# Tuning an antibody Fv against a toxin-antitoxin system toxin

The target was a toxin-antitoxin system toxin component from the Bacteroidota/Chlorobiota group: MRKTVVLDACVLYSASLRDFLLHLAQQKLYKPRWSDRINDEWIHNVLKNRPDLSEHSFHRLRVLMDEAFPNANVKDYDHFMGGLSLPDQGDNHVLAAAIKAKADFIVTFNIKDFPSKELITHALKSIHPDEFLTSLIKESPVKATQAFLNQVEHLNNPSIPATKLLDTFRKNNIQNSANLLENLL

The starting Fv, numbered sequentially along each chain: VH: EVQLVESGGGLVQPGGSLRLSCAASGFTFNKYWMHWVRQAPGKGLEWVASINVKSGSTSYADSVKGRFTISADTSKNTAYLQMNSLRAEDTAVYYCARSEIDEVTTFFPADLDYWGQGTLVTVSS VL: DIQMTQSPSSLSASVGDRVTITCRASQSGWPNPVAWYQQKPGKAPKLLIYSVSLLQSGVPSRFSGSRSGTDFTLTISSLQPEDFATYYCQQNGPRGRITFGQGTKVELK

This is the structural model for those sequences.
């Protein structure tokens, strides 16, 4: 059964990782979840660091993500917020969205910001993106390899070989997933 | 005001060559893909070739690969289509069009938001 | 490559009619957005709808787009005299390849 996961803003921040997760969802390996607040957060941070990028492009991307994955945008979770006490209050909206979505996992690089004692009462776990991705690749190696190869074929600004995309994955802290994919090519 | 003006169409014999030009103005040329799309008389639209003006990356329809070459000259804000080994089935109106280079995702390619008025290529003995 | 099958190939309608045009992608695993173009005789195509459902600047609100799986729909809620034209859907495939539907000619009844 496919896992339902909330993608934290830090996971959506990197274009290469975000696009790989979209390709995996397209191959139906998992059910992605996000929210308007999660998207606001990572888009704001990208534009802060890259003010040369177009706000129009991010508006287009949000619309297309929601249309491609019509159940992914979680709404109406504010009423869960009051009972939550994560180490960073700014993360409470992520947990609230995960509770509302009845997610299996919160995928995040910031594992310590989602302590298991706070999540287990809601039948939730946090998981590092590299651990999540390796689990998907091991469970469905043909579809995961196809998702990766589809991403390589979409790289046309400029076109780059599969080995260079794998190096980008390693730089984005999903090195075990990159090594596993490389062995499957 | 965005403008795309095609030129260089005409009558050519089978096996001949022709170069089309698409002069662009009113926008930052190297932030766009340039495309050639053709339409045979009474037929639908057929994509021919694309170039990323910033990176130089190209792609071609199978029907023209090896015969046609797309290029761009940023100093002249002009895209070109070099057409060699022309065949009767290459007879069409050739449009140039643009799409914005999307630097935020590769998962969702961009659309052809502006088109020129076209130039006719006739390949006939 | 993804093939786009557009239907109907032509239709006749009266001013004020609701018109629906469908474009179907050949592969369900490719969620590329569909754009819709209008072309009048002797003119270049004009972008109407991009990214499945977003109206291009200056396009009247009677035009709308939607998606269900691999089926994409262009709807004209109340056909106007200037809407008699040929309509094309378009999708981008792998490696920057572009595919158009065969076209739908909308004619005055």
């Amino acid at each position: 059964m496919r896992k339902t996961v909330v993608l934290d803003a830090c996971v959506l921040y990197s274009a290469s990782l975000r696009d790989f997760l979209l390709h995996l969802a397209q191959q139906k390996l998992y059910k992605p979840r996000w929210s308007d607040r999660i998207n606001d957060e990572w888009i704001h941070n990208v534009l802060k660091n890259r003010p040369d990028l177009s706000e129009h492009s991010f508006h287009r991307l949000r619309v297309l993500m929601d249309e491609a994955f019509p159940n992914a945008n979680v709404k109406d979770y504010d009423h869960f917020m009051g009972g939550l006490s994560l180490p960073d209050q700014g993360d409470n909206h992520v947990l609230a969205a995960a509770i509302k979505a009845k997610a299996d996992f919160i995928v995040t690089f910031n594992i310590k910001d989602f302590p298991s004692k706070e999540l287990i009462t809601h039948a939730l776990k946090s998981i590092h993106p590299d651990e999540f991705l390796t689990s998907l690749i091991k469970e469905s190696p043909v579809k995961a390899t196809q998702a990766f190869l589809n991403q390589v074929e979409h790289l046309n600004n400029p076109s780059i070989p599969a080995t260079k995309l794998l190096d980008t994955f390693r730089k984005n802290n999903i090195q075990n997933s990159a090594n596993l994919l490389e062995n499957l090519l | 005001e965005v403008q795309l003006v095609e030129s260089g169409g005409g009558l050519v014999q089978p096996g001949g060559s022709l170069r089309l030009s698409c002069a662009a103005s009113g926008f930052t040329f190297n932030k766009y893909w340039m495309h050639w799309v053709r339409q045979a008389p009474g037929k639908g639209l057929e994509w021919v070739a694309s170039i990323n003006v910033k990176s130089g990356s190209t792609s071609y329809a199978d029907s023209v690969k090896g015969r046609f070459t797309i290029s761009a000259d940023t100093s002249k804000n002009t895209a070109y289509l070099q057409m060699n080994s022309l065949r009767a089935e290459d007879t069409a109106v050739y449009y140039c069009a643009r799409s914005e280079i999307d630097e935020v995702t590769t998962f969702f390619p961009a659309d052809l938001d502006y088109w020129g008025q076209g130039t006719l290529v006739t390949v006939s003995s | 490559d993804i093939q786009m099958t557009q239907s109907p190939s032509s239709l006749s309608a009266s001013v004020g009619d609701r018109v629906t045009i469908t474009c179907r992608a050949s592969q369900s695993g490719w969620p590329n957005p569909v754009a819709w173009y209008q072309q009048k005789p002797g003119k270049a195509p004009k972008l109407l709808i991009y990214s499945v459902s977003l109206l291009q600047s200056g396009v009247p609100s009677r035009f709308s787009g939607s998606r269900s799986g691999t089926d994409f729909t262009l709807t004209i809620s109340s056909l106007q005299p200037e809407d008699f034209a040929t309509y094309y859907c378009q999708q981008n495939g792998p490696r920057g390849r572009i595919t158009f539907g065969q076209g739908t000619k909308v004619e005055l009844k």

Every structure here, and every verdict on whether binding rose, fell or held, was computed rather than measured.

## 1. CDR-H3, L1 and L2

The first mutant combined heavy F107→L/F108→L with light N32→G/L54→Y. Heavy F107 had packed against target L22, H23 and Q26, and heavy F108 against target L61, L64, M65 and A68. Light N32 had grazed target H154, and light L54 had touched target V63.

The combination was predicted to be affinity-neutral, so the starting design remained the baseline. Both leucines found packing partners, the tyrosine hydrogen-bonded to target H59, and the glycine lost contact. Gains may have offset the smaller reach of the leucines.

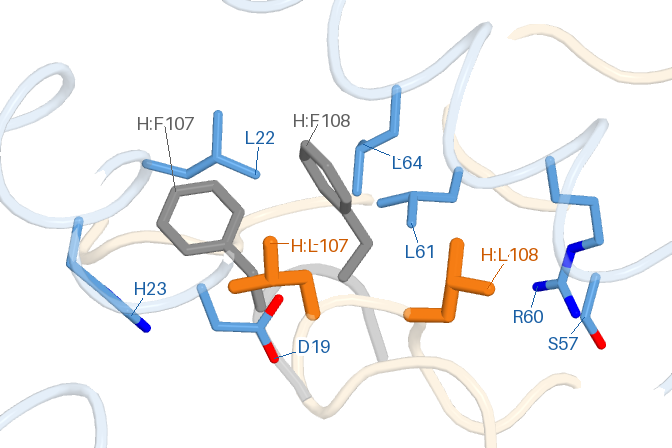
Heavy F107→L/F108→L near target L22, H23, L61 and L64, with old side chains gray, new ones orange and target residues blue. In every panel, a dashed line is a polar contact in that particular model; the description keeps to bonds found in a majority of the models.

## 2. The light loops

Next came light P33→A/L54→G/P94→V/R95→Y. Light P33 and L54 had rested on target L64 and V63. Light P94 and R95 had both met target E153, the arginine through a salt bridge.

Predicted affinity held at the baseline level. The alanine and glycine lost contact and the valine only skimmed E153. The tyrosine kept the packing and backbone hydrogen bond there, which, with a new bond from light N32 to target Q26, perhaps covered the losses.

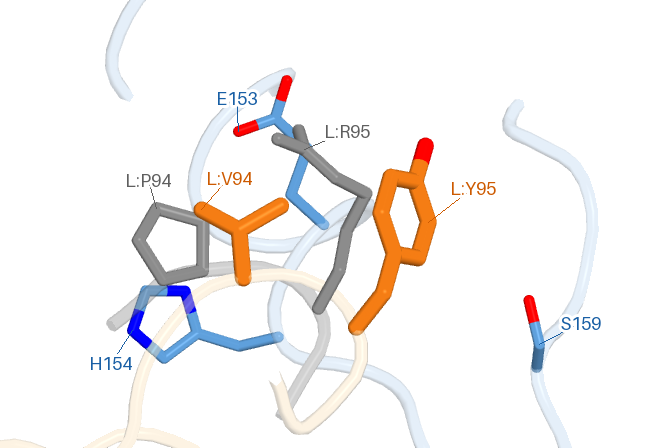
Light P94→V/R95→Y near target E153 and H154.

## 3. Heavy position 107

Heavy F107→I replaced the ring lying against target L22, H23 and Q26 with a branched aliphatic side chain.

In the model, this mutant bound more favorably and became the baseline. The isoleucine packed on target L64, and the pose shifted. Heavy T105 and T106 lost several hydrogen bonds, but heavy F108 reached target N156, heavy D111 formed a salt bridge with target R60, and the light S28 backbone bonded to target Q26. The benefit probably came from this rearrangement as a whole.

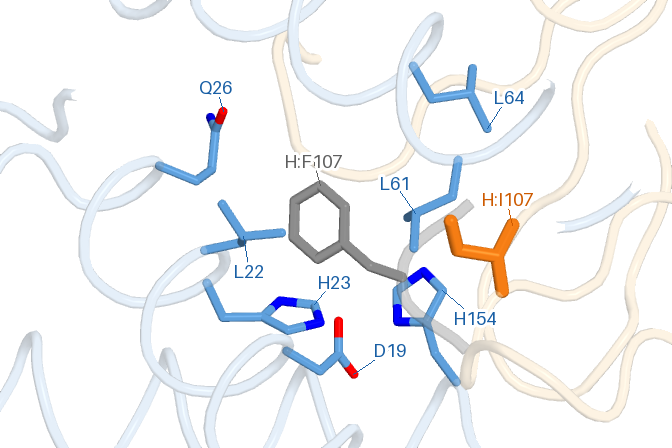
Heavy F107→I with target L22, H23, Q26 and L64.

## 4. CDR-H2 and L2

Heavy S55→G and light S51→P/S53→T changed three serines. The first had touched target P158, the second had packed on target R60 and L64, and the third had hydrogen-bonded to target E67.

Computed binding was on par with the baseline, which stayed. The glycine lost contact, the proline packed on target V63 and L64, and the threonine barely reached E67. A new salt bridge from heavy E103 to target R50 may have compensated.

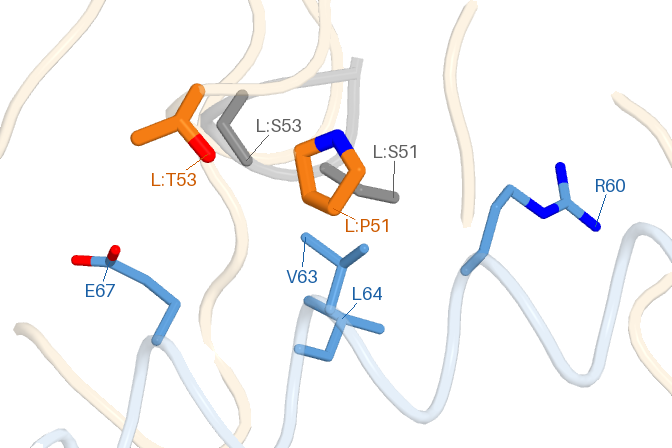
Light S51→P/S53→T near target R60, V63, L64 and E67.

## 5. Heavy position 105

Heavy T105→N put an amide where threonine had packed against target L61.

The prediction left affinity where it was, and the baseline stood. Asparagine only brushed L61, and heavy T106 lost its hold on target D19 and L155. These contacts apparently contributed little in this pose.

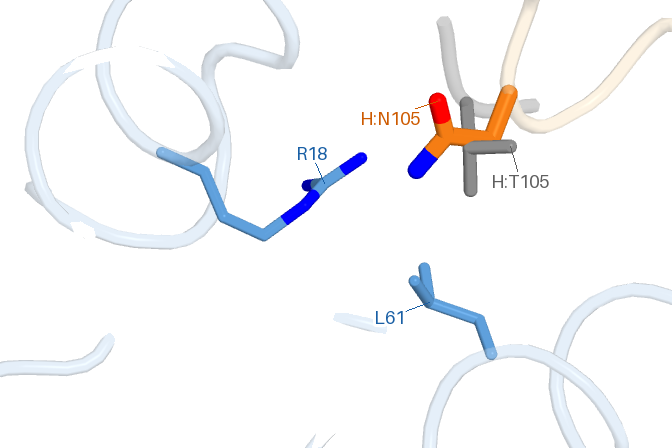
Heavy T105→N with target R18 and L61.

## 6. CDR-H2, H3 and L3

This mutant carried heavy S57→V/D102→E and light R95→N. Heavy S57 had grazed target P158 and S159, while heavy D102 and light R95 had formed salt bridges with target R60 and E153, respectively.

The set sharply reduced predicted affinity and was dropped. The valine packed on P158 and the glutamate kept the R60 bridge, but the asparagine retained only a backbone bond to E153. Light S28 and W30 also lost hydrogen bonds. Losing both charge and packing at light 95 was a plausible cause, though not an isolated one.

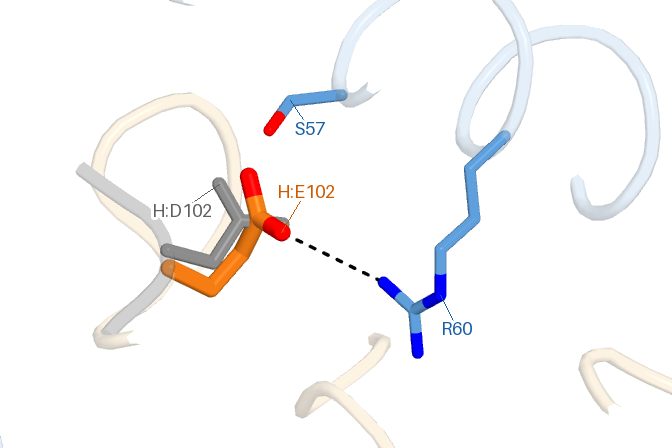
Heavy D102→E with target S57 and R60.

## 7. CDR-L2 and L3

In light S51→N/P94→Y/R95→L, the serine had packed on target R60 and L64, the proline on target E153 and H154, and the arginine had paired with E153.

Predicted affinity fell far below the baseline, which stayed. The asparagine bonded to the R60 backbone, but the tyrosine touched only H154, and the leucine lost the salt bridge and backbone bond to E153. CDR-L3 had nearly let go of that glutamate, a likely source of the drop.

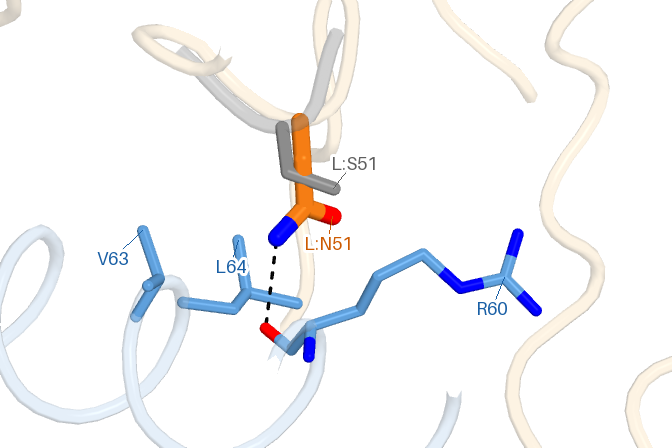
Light S51→N near target R60, V63 and L64.

## 8. Light position 50

Light Y50→L removed a framework tyrosine that had packed against and hydrogen-bonded to target H56.

The modelled mutant bound about as favorably as the baseline and was not adopted. Leucine left H56 and merely grazed target R60, suggesting that the histidine contact was dispensable.

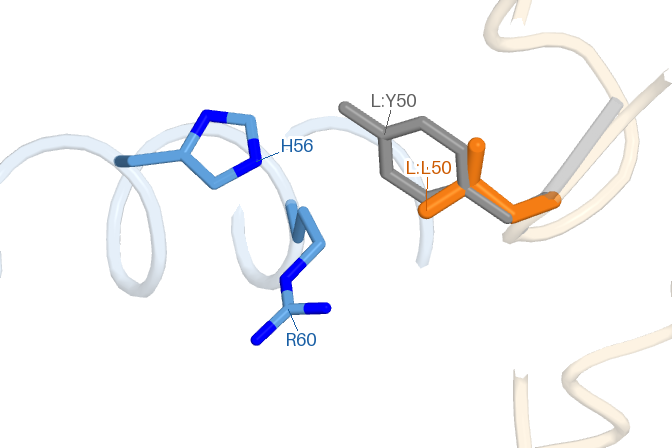
Light Y50→L with target H56 and R60.

## 9. CDR-H1 and the light chain

Heavy W33→Q joined light Y50→T/L54→Q/P94→Y. Heavy W33 had packed on target N156, light Y50 on target H56, light L54 on target H59, R60 and V63, and light P94 on target E153 and H154.

Computed binding was much weaker, so the baseline stayed. Heavy Q33 and light T50 made no lasting contact, light Q54 kept only V63, and light Y94 only H154. Heavy F108 also left N156. Accumulated packing losses probably mattered, and P94→Y had now appeared in two steep declines, though never alone.

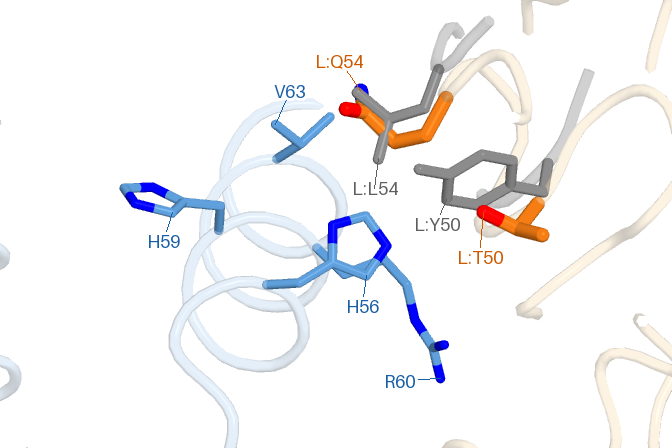
Light Y50→T/L54→Q near target H56, H59, R60 and V63.

## 10. Heavy position 103

Heavy E103→Y removed a negative charge that had sat close to another, target D52.

Predicted affinity appeared unmoved, and the glutamate stayed. Tyrosine packed on target N157, but neither that nor relief from repulsion seemed to count for much.

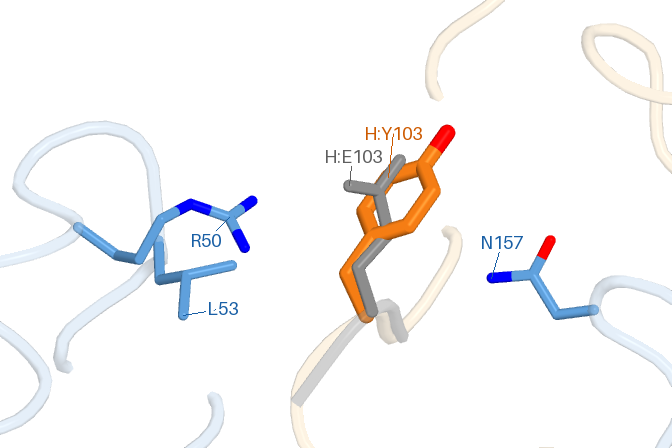
Heavy E103→Y with target R50, L53 and N157.

## 11. CDR-H3 and L2

Heavy D111→E was paired with light V52→I/S53→R. The aspartate had formed a salt bridge with target R60, while the valine had packed on target E67 and the serine had hydrogen-bonded to it.

The combination enhanced predicted affinity and became the baseline. The glutamate and isoleucine preserved their predecessors' contacts. The arginine formed a salt bridge with E67 and packed on target V63. A long cation suited to both neighbors was the most visible explanation, although all three substitutions could have contributed.

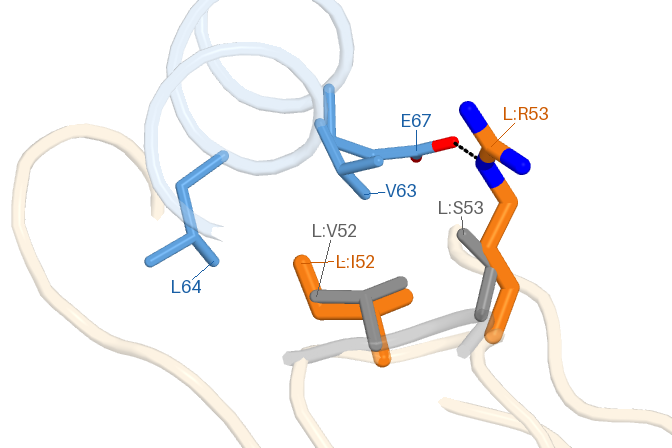
Light V52→I/S53→R near target V63, L64 and E67.

## 12. Heavy position 105

Heavy T105→I made the side chain resting on target L61 larger and fully nonpolar.

Predicted affinity was essentially unchanged, and the baseline stayed. Isoleucine added packing on target R60, and heavy D102 and E103 gained polar contacts. Backbone hydrogen bonds to target R18 and E67 disappeared, perhaps evening the balance.

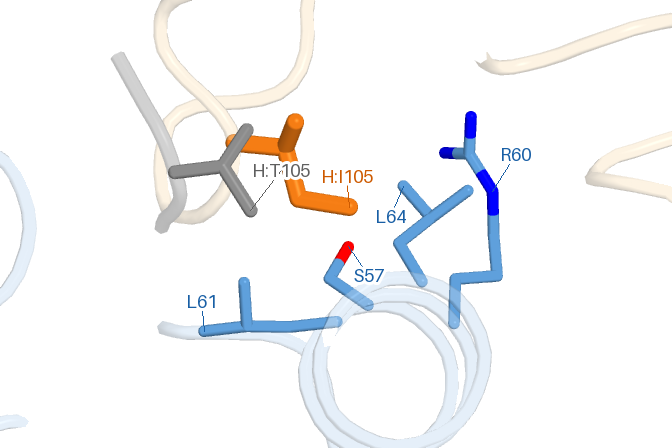
Heavy T105→I with target S57, R60, L61 and L64.

## 13. Light position 93

Light G93→A added a methyl group to a residue that had scarcely touched target H154.

The mutant was modelled to bind as well as the baseline and was not kept. Alanine made no persistent contact, so this position probably lay outside the working interface.

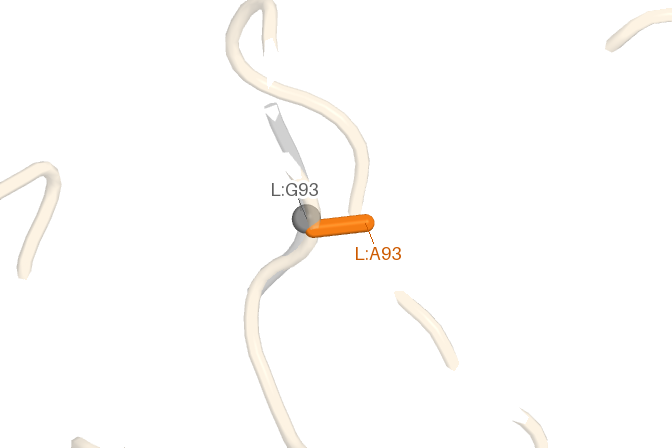
Light G93→A, with no target residue close enough to draw.

## 14. CDR-H3, L1 and L2

This mutant combined heavy D102→N with light P31→A/L54→P. The aspartate had paired with target R60. Light P31 had packed on target H23 and H154, and light L54 on target H59 and V63.

Computed binding was weaker, and the set was discarded. The neutral asparagine lost the salt bridge, the alanine lost H23, and the new proline lost H59. The missing charge was a reasonable suspect, but thinner packing could also have hurt.

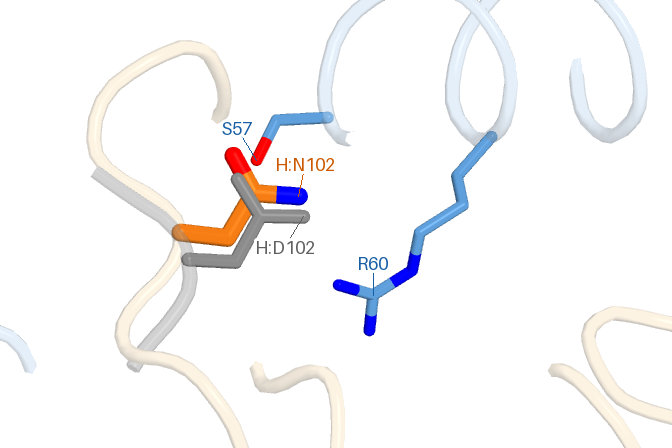
Heavy D102→N with target S57 and R60.

## 15. CDR-H3, L2 and L3

Heavy E103→S came with light L54→S/G93→A/P94→Q. The glutamate had sat near target D52, and the leucine on target H59 and V63. The glycine had grazed target H154, while the proline had packed on both it and target E153.

Predicted affinity came out lower, so the baseline stood. Heavy S103 brushed target L53, light S54 traded its packing for a hydrogen bond to H59, light A93 lost contact, and light Q94 kept only H154. Since G93→A and another substitution at heavy 103 had each been neutral alone, lost packing at light 54 and 94 seemed the likelier cause.

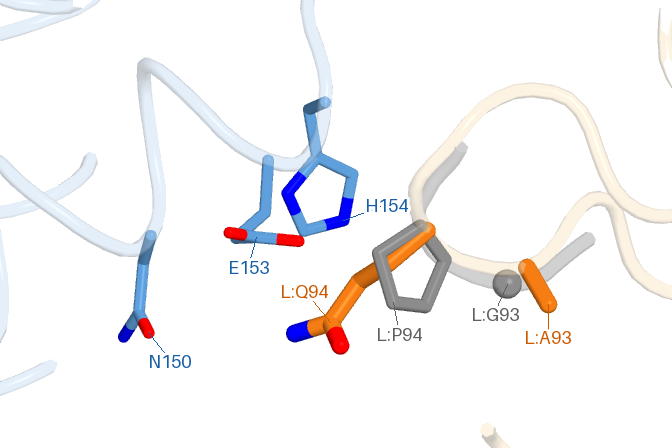
Light G93→A/P94→Q near target N150, E153 and H154.

## 16. CDR-H2, H3 and L1

Heavy V53→T/T105→I/P109→L accompanied light P33→G. Heavy V53 had made no regular target contact, heavy T105 had packed on target L61, heavy P109 had grazed target R60, and light P33 had rested on target L64.

The combination enhanced predicted affinity and was carried forward. The isoleucine packed on R60 and L61, while the other new residues made glancing contacts or none. Heavy D102 gained hydrogen bonds to target S57 and N157, and heavy E103 paired with target R50. Much of this had also accompanied T105→I alone, without benefit, so the contacts did not fully explain the gain. Replacing two prolines may have let the loops settle differently.

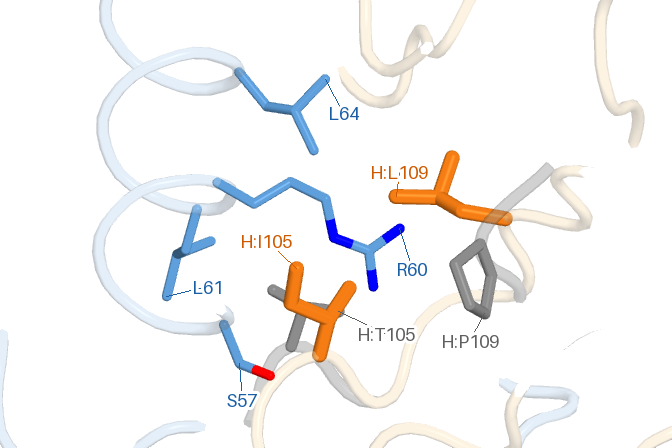
Heavy T105→I/P109→L near target S57, R60, L61 and L64.

## What the target wants

Mutant 16 was the best design overall, predicted to bind far better than the start, with a confidently modelled interface. It carried heavy V53→T/T105→I/F107→I/P109→L/D111→E and light P33→G/V52→I/S53→R.

Its sequence: VH: EVQLVESGGGLVQPGGSLRLSCAASGFTFNKYWMHWVRQAPGKGLEWVASINTKSGSTSYADSVKGRFTISADTSKNTAYLQMNSLRAEDTAVYYCARSEIDEVITIFLAELDYWGQGTLVTVSS VL: DIQMTQSPSSLSASVGDRVTITCRASQSGWPNGVAWYQQKPGKAPKLLIYSIRLLQSGVPSRFSGSRSGTDFTLTISSLQPEDFATYYCQQNGPRGRITFGQGTKVELK

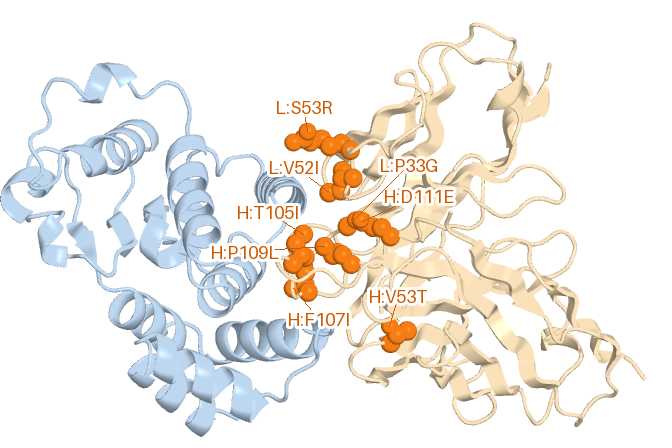
The final complex, with the target pale blue, the binder pale orange and side chains that differ from the start as orange spheres.

The predictions favored complementary charges: acids at heavy 102 and 111 for target R60, arginine at light 53 for target E67, and arginine at light 95 for target E153.

They also favored nonpolar packing. Isoleucine at heavy 107, the only substitution that helped alone, shifted the pose. In the final model, light W30 lay against target L22, H23, L64, M65, A68 and F69, where the two CDR-H3 phenylalanines had begun. Heavy V104 covered target L53 and F58, heavy W33 and F108 met target N156, and light P31 and P94 packed on target H154. Heavy 103 and 105 and light 50 and 93 tolerated the single substitutions tried.

On evidence from combined substitutions only, the predictions argued against neutralizing heavy D102, stripping side-chain packing from heavy 33 or light 54, and, in the shifted pose, replacing light P94 or R95 with residues that loosen the grip on target E153.